# Mutating a nanobody against a Bacillus DUF2524 protein

The target is a DUF2524 domain-containing protein from Bacillus: MELVQERKDDLNKKVMDKVQQLQVKFTQERTVELNDEMKQAMEEKIILESFISEQEGTIPDVVLVTLKQKIRRLNSDIKVCEARLKAYK

The starting nanobody, numbered sequentially along its chain like the target: QVQLQESGGGSVQAGGSLRLSCVASGSGFEFFLVDWYRQAPGKQRELVAGIFTGRFIRYGDFVKGRFTISRDNAKNTVYLQMDSLKPEDTAVYYCAARDLLSDDISFSYWGHGTQVTVSS

Predicted complex (target, then binder):
């Protein structure tokens, strides 16, 4: 009698196949989210850099420091997103 | 290294249209800020249009709605649709790209240029 154990093995394979399918879908969705998050940070950085460049010499020092601090934070966010994307490869 | 190849230039009469293409080599195209510049003889190079994402597009003031920039990431290509062309649009048009993931995002890769000539 091919037994309850073979049917349990078949069920376990079906479950593991489904888990793998869900993991692939989750990874794809997270990759899309990280790409968009990274692109949004890049867009903000370009805007701030362009503003600083266009207004060079007219920006009060305290404002300029704040803008540069934001750019540093955006650079860090981009690096984190890039590192997390590399982990999925 | 990134290599850019422009195409689609040529001669047209005033009021005509041309579509320029810029094809990029390599991976990571989705993270490129791609610009079109132009330079007429004896003049400084000037920004025509730039695109990063579909929501991040810029045009030079002289364009005044006559040109449209777009991109197709599946083909690694940026397009410049130029309508209502004027003789003053005569120039060499250059594609330039900045890799926004690069450590040196001030560096631009440049194509060889494509000539656009608009006759009155």
């Amino acid at each position: 009698m091919e037994l309850v154990q073979e049917r349990k093995d078949d069920l376990n394979k079906k479950v593991m196949d489904k888990v793998q399918q869900l993991q692939v879908k989750f990874t794809q969705e997270r990759t899309v989210e990280l790409n968009d998050e990274m692109k949004q940070a890049m867009e903000e950085k370009i805007i701030l850099e362009s503003f600083i460049s266009e207004q060079e010499g007219t920006i009060p020092d305290v404002v300029l420091v704040t803008l540069k601090q934001k750019i540093r934070r955006l650079n860090s966010d981009i690096k984190v997103c890039e590192a997390r994307l590399k982990a999925y490869k | 290294q990134v290599q850019l190849q422009e195409s689609g230039g040529g001669s047209v009469q005033a009021g005509g249209s041309l579509r320029l293409s810029c094809v990029a080599s390599g991976s990571g195209f989705e993270f490129f800020l791609v610009d079109w510049y132009r330079q007429a003889p004896g003049k400084q190079r000037e920004l025509v249009a730039g695109i990063f994402t579909g929501r991040f597009i810029r045009y030079g003031d002289f364009v005044k709605g006559r040109f449209t920039i777009s991109r197709d990431n599946a083909k690694n290509t940026v397009y410049l649709q130029m309508d209502s062309l004027k003789p003053e649009d005569t120039a060499v048009y250059y594609c330039a790209a900045r890799d926004l993931l690069s450590d040196d995002i001030s560096f631009s890769y440049w194509g060889h240029g494509t000539q656009v000539t608009v006759s009155s």

All the structures and effects described here come from computer models, and none has been checked by experiment.

Mutant 1. We begin with T53Y in the nanobody's CDR2, which is predicted to diminish binding sharply. The original threonine rests against the target's K39 and hydrogen-bonds to its E43. With tyrosine the complex cannot be modelled reliably, perhaps because the ring is too big for the spot. The starting design remains our template, the best design so far.

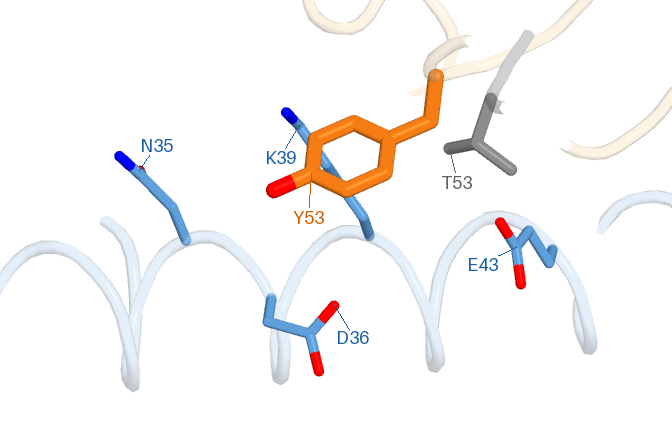
T53Y laid onto the template's pose near target N35, D36, K39 and E43, with the old side chain gray, the new one orange and target residues blue. The close-ups each come from a single predicted structure, whose polar contacts are dashed; the discussion ignores those that don't recur across predictions.

Mutant 2. Next door, F52Y gives a much poorer predicted binder. F52 lies against target M42, K39 and E43, where the charged residues offer greasy stems as well as polar tips. Adding just a hydroxyl leaves no dependable binding mode, which suggests that it lacks room or a partner. We keep the phenylalanine.

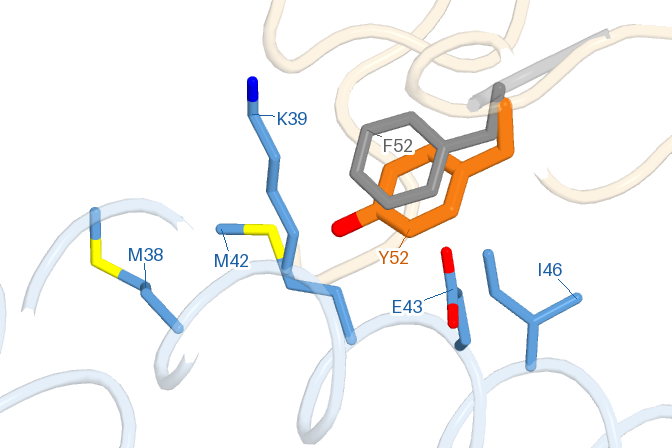
F52Y superimposed on the template's pose, with target M38, K39, M42, E43 and I46.

Mutant 3. F56W, also in CDR2, is predicted to diminish binding greatly. The phenylalanine covers target E43, I46 and I47. Tryptophan would seem to suit two isoleucines, but its placement against the target is uncertain, and the double ring may simply be too wide. The template stands.

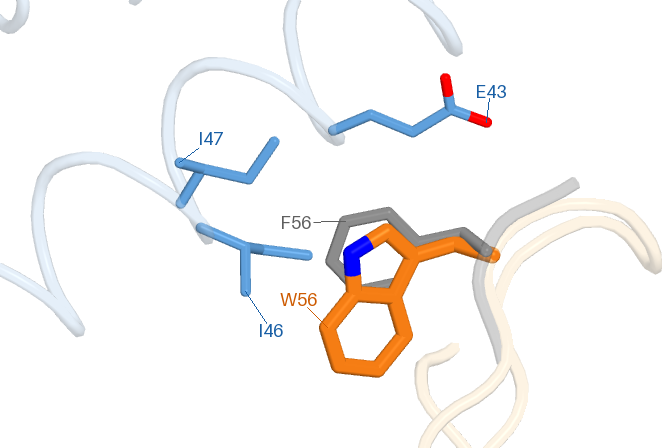
F56W overlaid on the template's pose beside target E43, I46 and I47.

Mutant 4. In CDR1, F31Y is predicted to boost binding. Tyrosine keeps the ring's contacts with target M38, K39 and M42, and also touches and hydrogen-bonds to N35. This hydroxyl has a polar partner, which probably helps. Elsewhere, nanobody R98 gains a salt bridge to target E49, though it also comes near the like-charged K45. This mutant becomes the template.

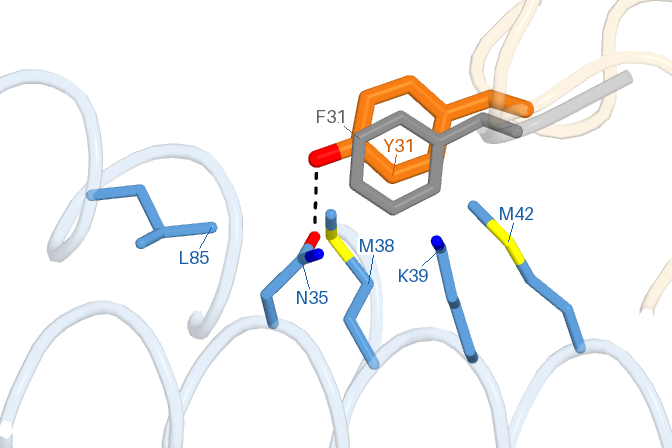
F31Y with target N35, M38, K39, M42 and L85.

Mutant 5. Pairing L100K with D103Y in CDR3 makes a far poorer predicted binder, with no trustworthy docking. L100 nestles against target M42 and I46, and D103 forms a salt bridge with target K79. We have put a charge on a hydrophobic patch and removed an ion pair, and either could be responsible. Neither mutation is kept.

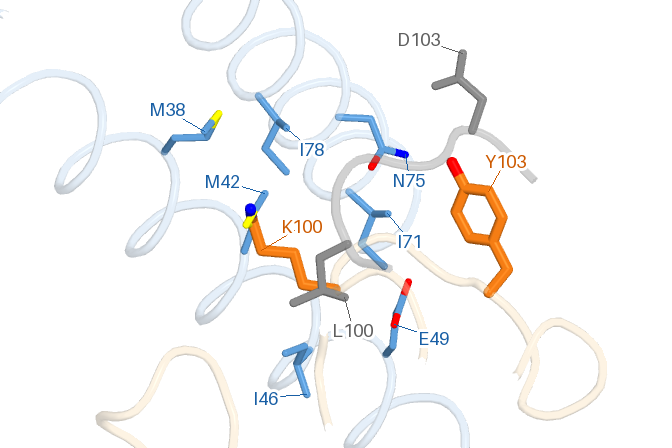
L100K and D103Y laid onto the template's pose, with target M38, M42, I46, E49, I71, N75 and I78.

Mutant 6. Together, E30M, L33G and L101P are predicted to diminish binding severely. In the template, E30 pairs with target K39, L33 leans on I46, and L101 contacts M38, M42 and E82, with a backbone hydrogen bond to K79. The mutant has no reliable placement. Lost charge, lost bulk and a constrained backbone are all plausible causes, and we discard the set.

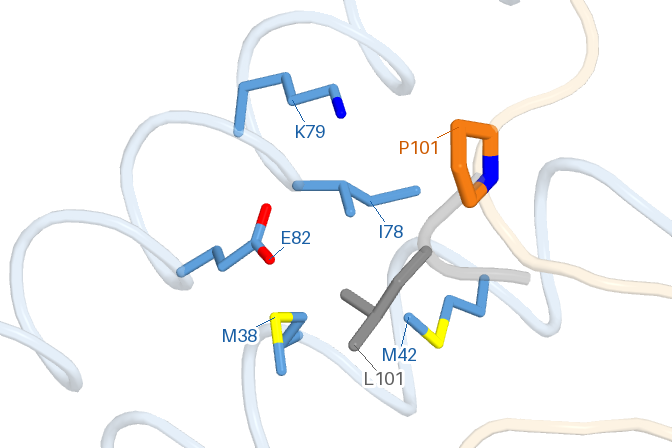
L101P on the template's pose near target M38, M42, I78, K79 and E82.

Mutant 7. We try T53Y again, now with Y31 present, and get a much poorer predicted binder. The threonine's hydrogen bond to target E43 gives way to a complex the model cannot settle. Seeing this in two backgrounds strengthens the case that position 53 needs something small, so T53 stays.

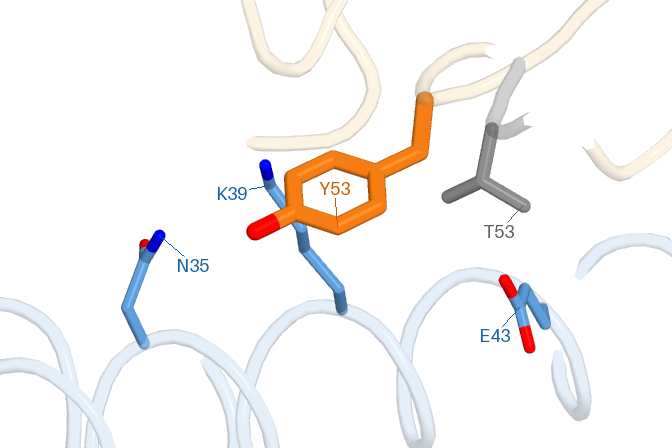
T53Y superimposed on the template's pose, with target N35, K39 and E43.

Mutant 8. R58W with L101F is predicted to diminish binding markedly. R58, in CDR2, only grazes target I46 and S50, while L101 fits against M38, M42 and E82. No convincing complex emerges with the two aromatic rings. Crowding is possible, but we cannot say at which site, and we keep neither.

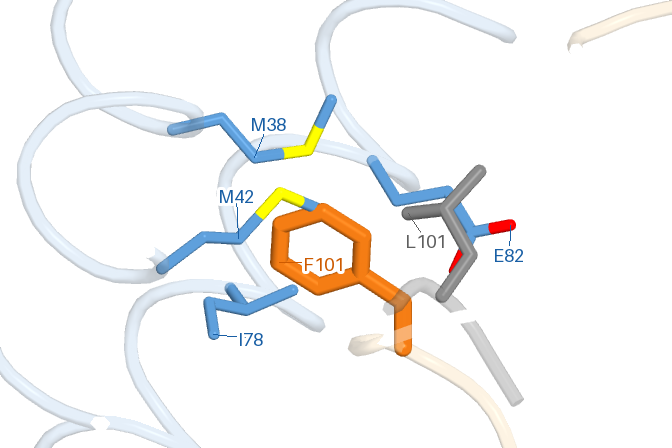
L101F overlaid on the template's pose beside target M38, M42, I78 and E82.

Mutant 9. F52K yields a far poorer predicted binder, again without a dependable binding mode. Lysine might in principle pair with target E43, but it gives up the ring that lies across K39, M42 and E43. Taken with F52Y, this suggests that the site wants a wholly nonpolar side chain. The template is unchanged.

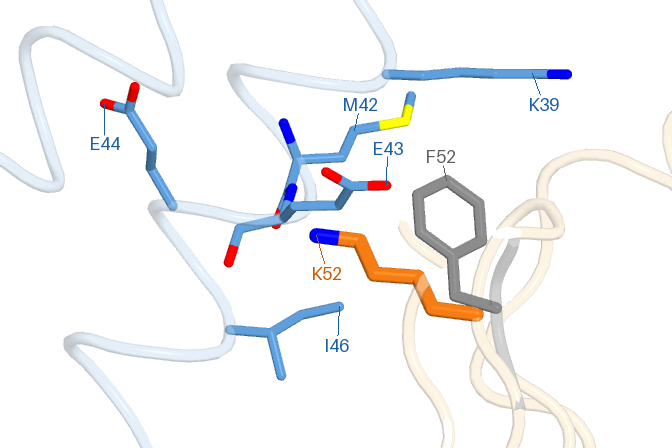
F52K laid onto the template's pose, with target K39, M42, E43, E44 and I46.

Mutant 10. The CDR3 pair L101R and S102D is predicted to boost binding. Arginine gives up leucine's contact with target M38 but retains M42, E82 and the backbone hydrogen bond to K79. D102 brushes target K45, whereas serine made no lasting contact. Nanobody F52 also reaches target I46, and the L100 backbone bonds to K45. Each new charge lies near an opposite one, which may help, although neither forms a salt bridge. We cannot divide the credit, and both mutations enter the template.

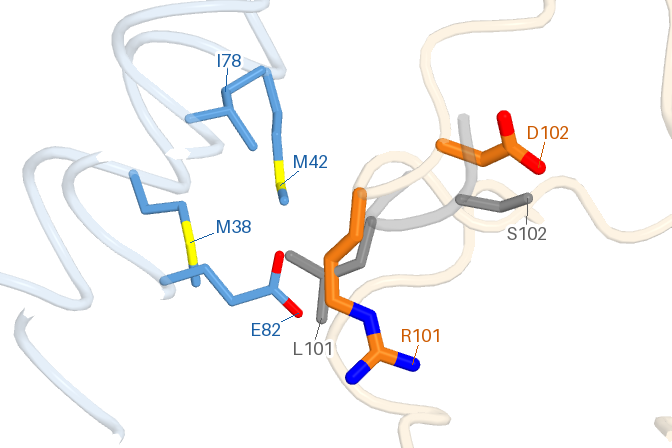
L101R and S102D with target M38, M42, I78 and E82.

Mutant 11. Combining L33M, R55G and R101N gives a much poorer predicted binder that cannot be placed with confidence. L33 touches target I46, R55 forms a salt bridge with E43, and R101 lies along M42 and E82. Glycine cannot make that bridge and asparagine has less reach, so there are several possible causes. None of these mutations is carried forward.

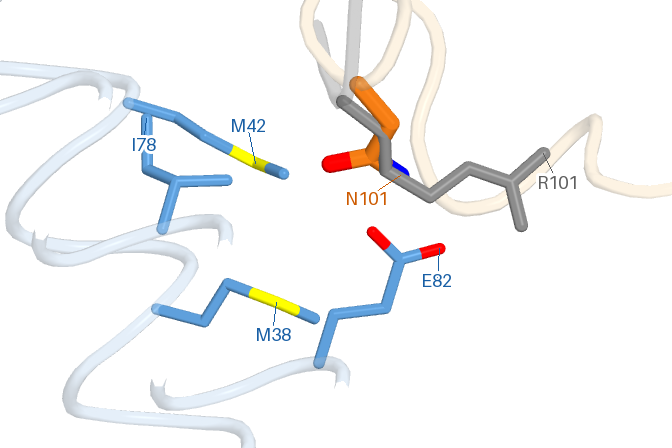
R101N on the template's pose near target M38, M42, I78 and E82.

Mutant 12. R58L plus D102E is predicted to diminish binding. Position 58 loses its hydrogen bond to target S50, while E102 makes a backbone hydrogen bond to K45. Nanobody D103 gains bonds to target N75 and K79, and I105 meets K45, but E30 loses its hydrogen bond to N35 and its packing against K39. The CDR3 gains apparently fail to cover the losses in the other loops, so we keep the template.

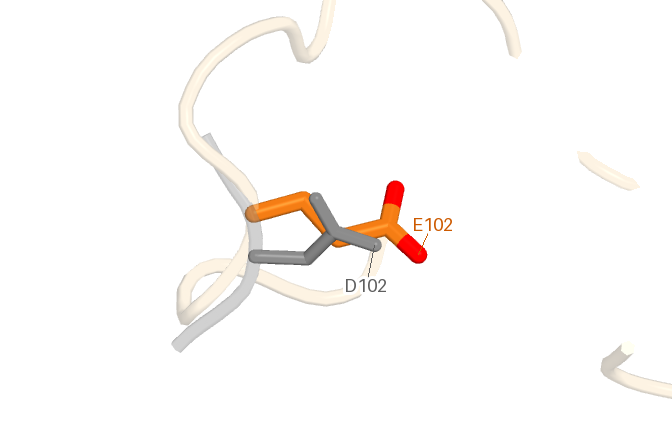
D102E, with no target residue close enough to be drawn.

Mutant 13. With L100M, R101W and D103L, we have a far poorer predicted binder. In the template, L100 covers target M42 and I46, R101 meets M42 and E82, and D103 rests against N75. The replacements strip two charges from CDR3 and leave the docking uncertain. A greasier loop may be a bad match for this partly polar surface, and we set it aside.

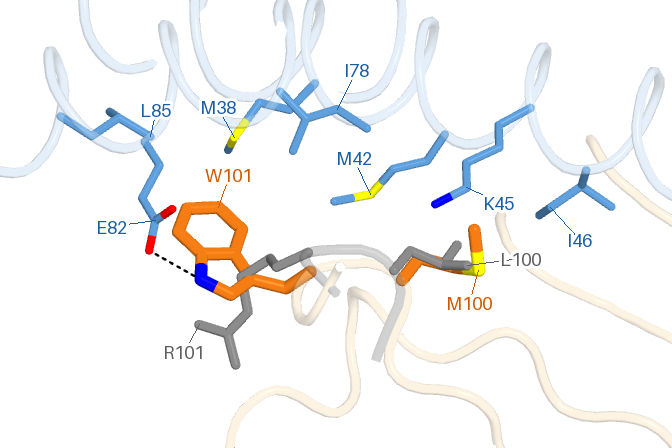
R101W and L100M with target M38, M42, K45, I46, I78, E82 and L85.

Mutant 14. Y31F, T53S and G54E together leave predicted binding about the same. F31 still contacts target M38, K39 and M42 but lets go of N35, as does nanobody E30, and F56 slips off target E43. Serine preserves the hydrogen bond to E43, and position 54 stays out of contact. A small hydroxyl side chain seems sufficient at 53, and the Y31 hydroxyl is dispensable in this combination. The template stays.

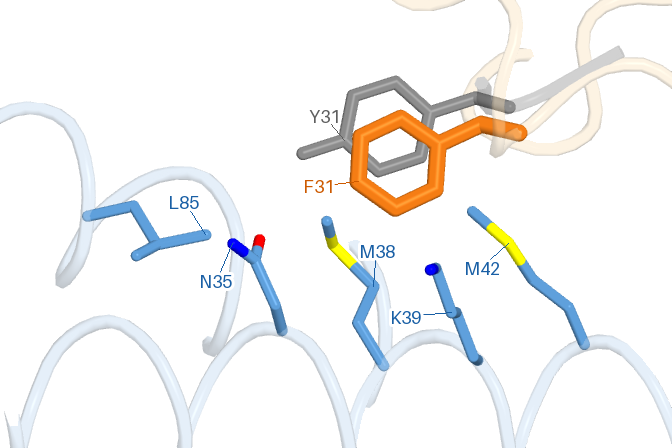
Y31F with target N35, M38, K39, M42 and L85.

Mutant 15. The trio Y31Q, R55E and R58V is predicted to diminish binding steeply, and no reliable complex forms. It removes the ring lying over target M38, K39 and M42, as well as the side chain that hydrogen-bonds to S50. It also turns the salt-bridge partner of target E43 into a like charge. Any of these could matter, and we keep none.

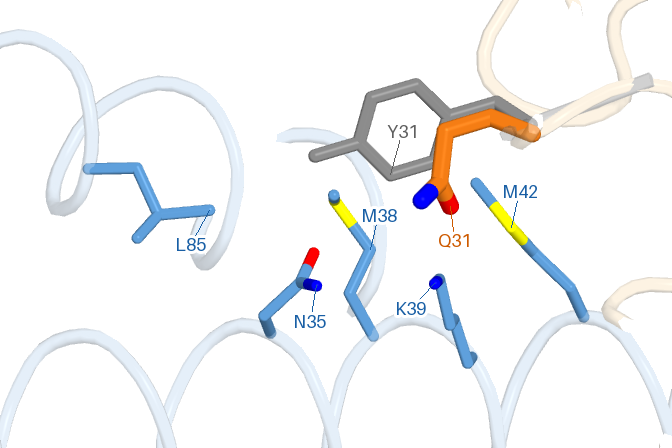
Y31Q overlaid on the template's pose, with target N35, M38, K39, M42 and L85.

Mutant 16. F32Y in CDR1 makes little difference to predicted binding. Neither ring has a persistent contact with the target, so the hydroxyl presumably has nothing to gain or disturb there. We stay with F32.

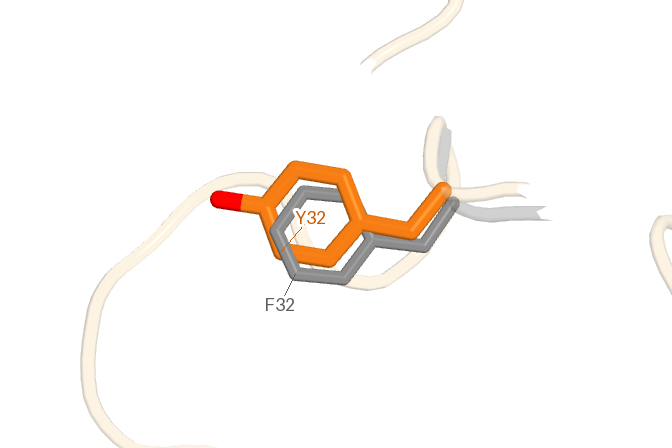
F32Y, with no target residue near enough to be shown.

Mutant 17. L33D, R55I and R98S add up to a much poorer predicted binder, whose position on the target is unresolved. Aspartate puts a charge where leucine met target I46, and the arginine salt bridges to target E43 and E49 are no longer possible. Removing the like charge near target K45 evidently does not compensate. The template holds.

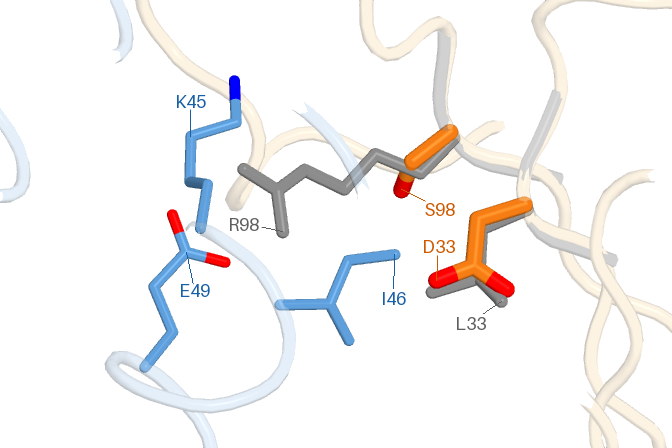
L33D and R98S laid onto the template's pose beside target K45, I46 and E49.

Mutant 18. F56Y, with I105P and S106D in CDR3, is predicted to boost binding. Y56 keeps target I46 and I47, releases E43 and adds a hydrogen bond to S50, while nanobody T53 now nestles against E43. P105 only skims target E49, which isoleucine contacted more fully, and position 106 makes no lasting contact either way. The new hydrogen bond is an attractive explanation, but proline might also stiffen the loop, and no mutant separates these effects. All three mutations join the template.

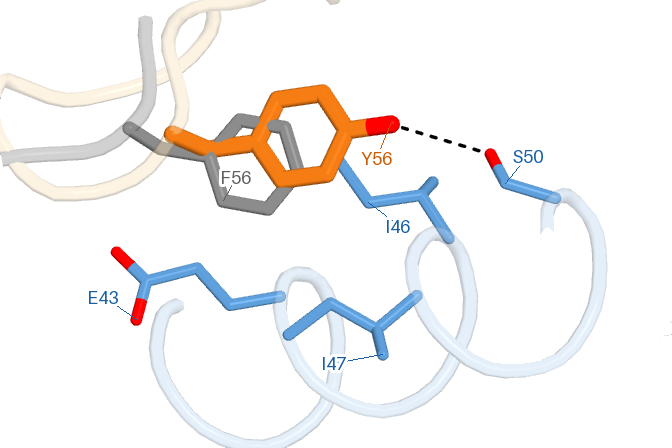
F56Y with target E43, I46, I47 and S50.

Mutant 19. F52L, T53N and R58N, all in CDR2, are predicted to diminish binding heavily. F52 spans target K39, M42, E43 and I46, T53 hydrogen-bonds to E43, and R58 lightly touches S50. The mutant has no credible docking. Leucine may cover too little surface, or asparagine may fit badly at 53, but we cannot tell from this combination. The template is retained.

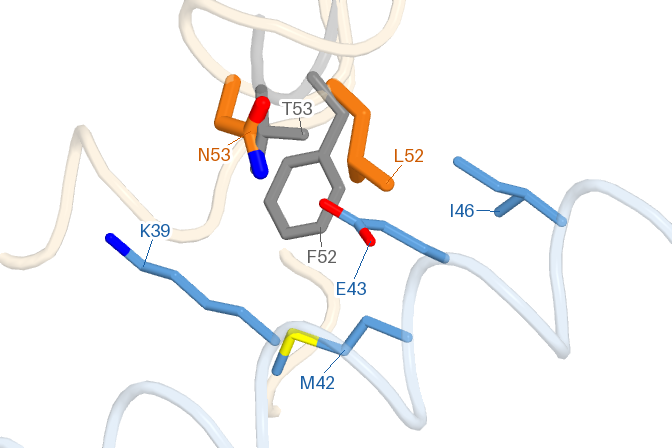
F52L and T53N superimposed on the template's pose, with target K39, M42, E43 and I46.

The best design overall is mutant 18, which carries F31Y, F56Y, L101R, S102D, I105P and S106D. It is a far better predicted binder than the starting nanobody, and its interface is modelled with confidence.

Its sequence is: QVQLQESGGGSVQAGGSLRLSCVASGSGFEYFLVDWYRQAPGKQRELVAGIFTGRYIRYGDFVKGRFTISRDNAKNTVYLQMDSLKPEDTAVYYCAARDLRDDDPDFSYWGHGTQVTVSS

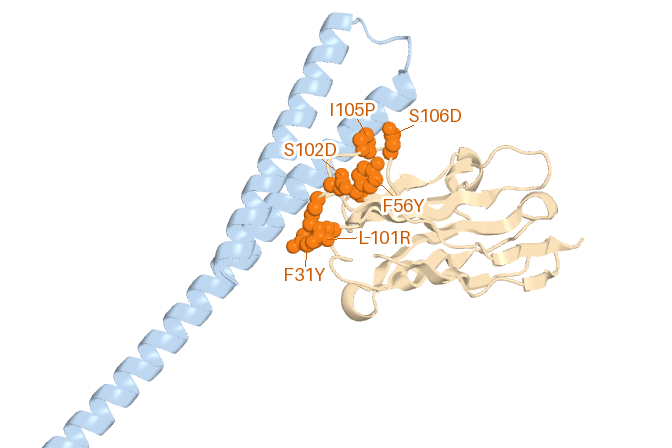
The whole final complex, with the target pale blue, the nanobody pale orange and the side chains that differ from the start as orange spheres.

So what does this target want? The predictions favor covering its helical, hydrophobic strip of M38, M42, I46 and I47 with single aromatic rings at nanobody positions 31, 52 and 56, supported by leucines at 33 and 100. They favor phenylalanine at 52, and tyrosine at 31 and 56, where the hydroxyls can reach target N35 and S50. Position 53 appears to need a small hydroxyl side chain, threonine or serine, for target E43.

Around that strip, the favored design matches charges: nanobody E30 to target K39, R55 to E43, and R98 to E49. In CDR3, R101 lies against target M42 and E82, D103 rests on N75, and backbone hydrogen bonds hold K45 and K79. The evidence for these charged positions, and for the leucines, comes from combined mutations and is less certain.

The clearest things to avoid, according to the predictions, are tyrosine or lysine at 52, tyrosine at 53 and tryptophan at 56. Combinations that put charge on the hydrophobic strip or remove the arginine salt bridges are also disfavored.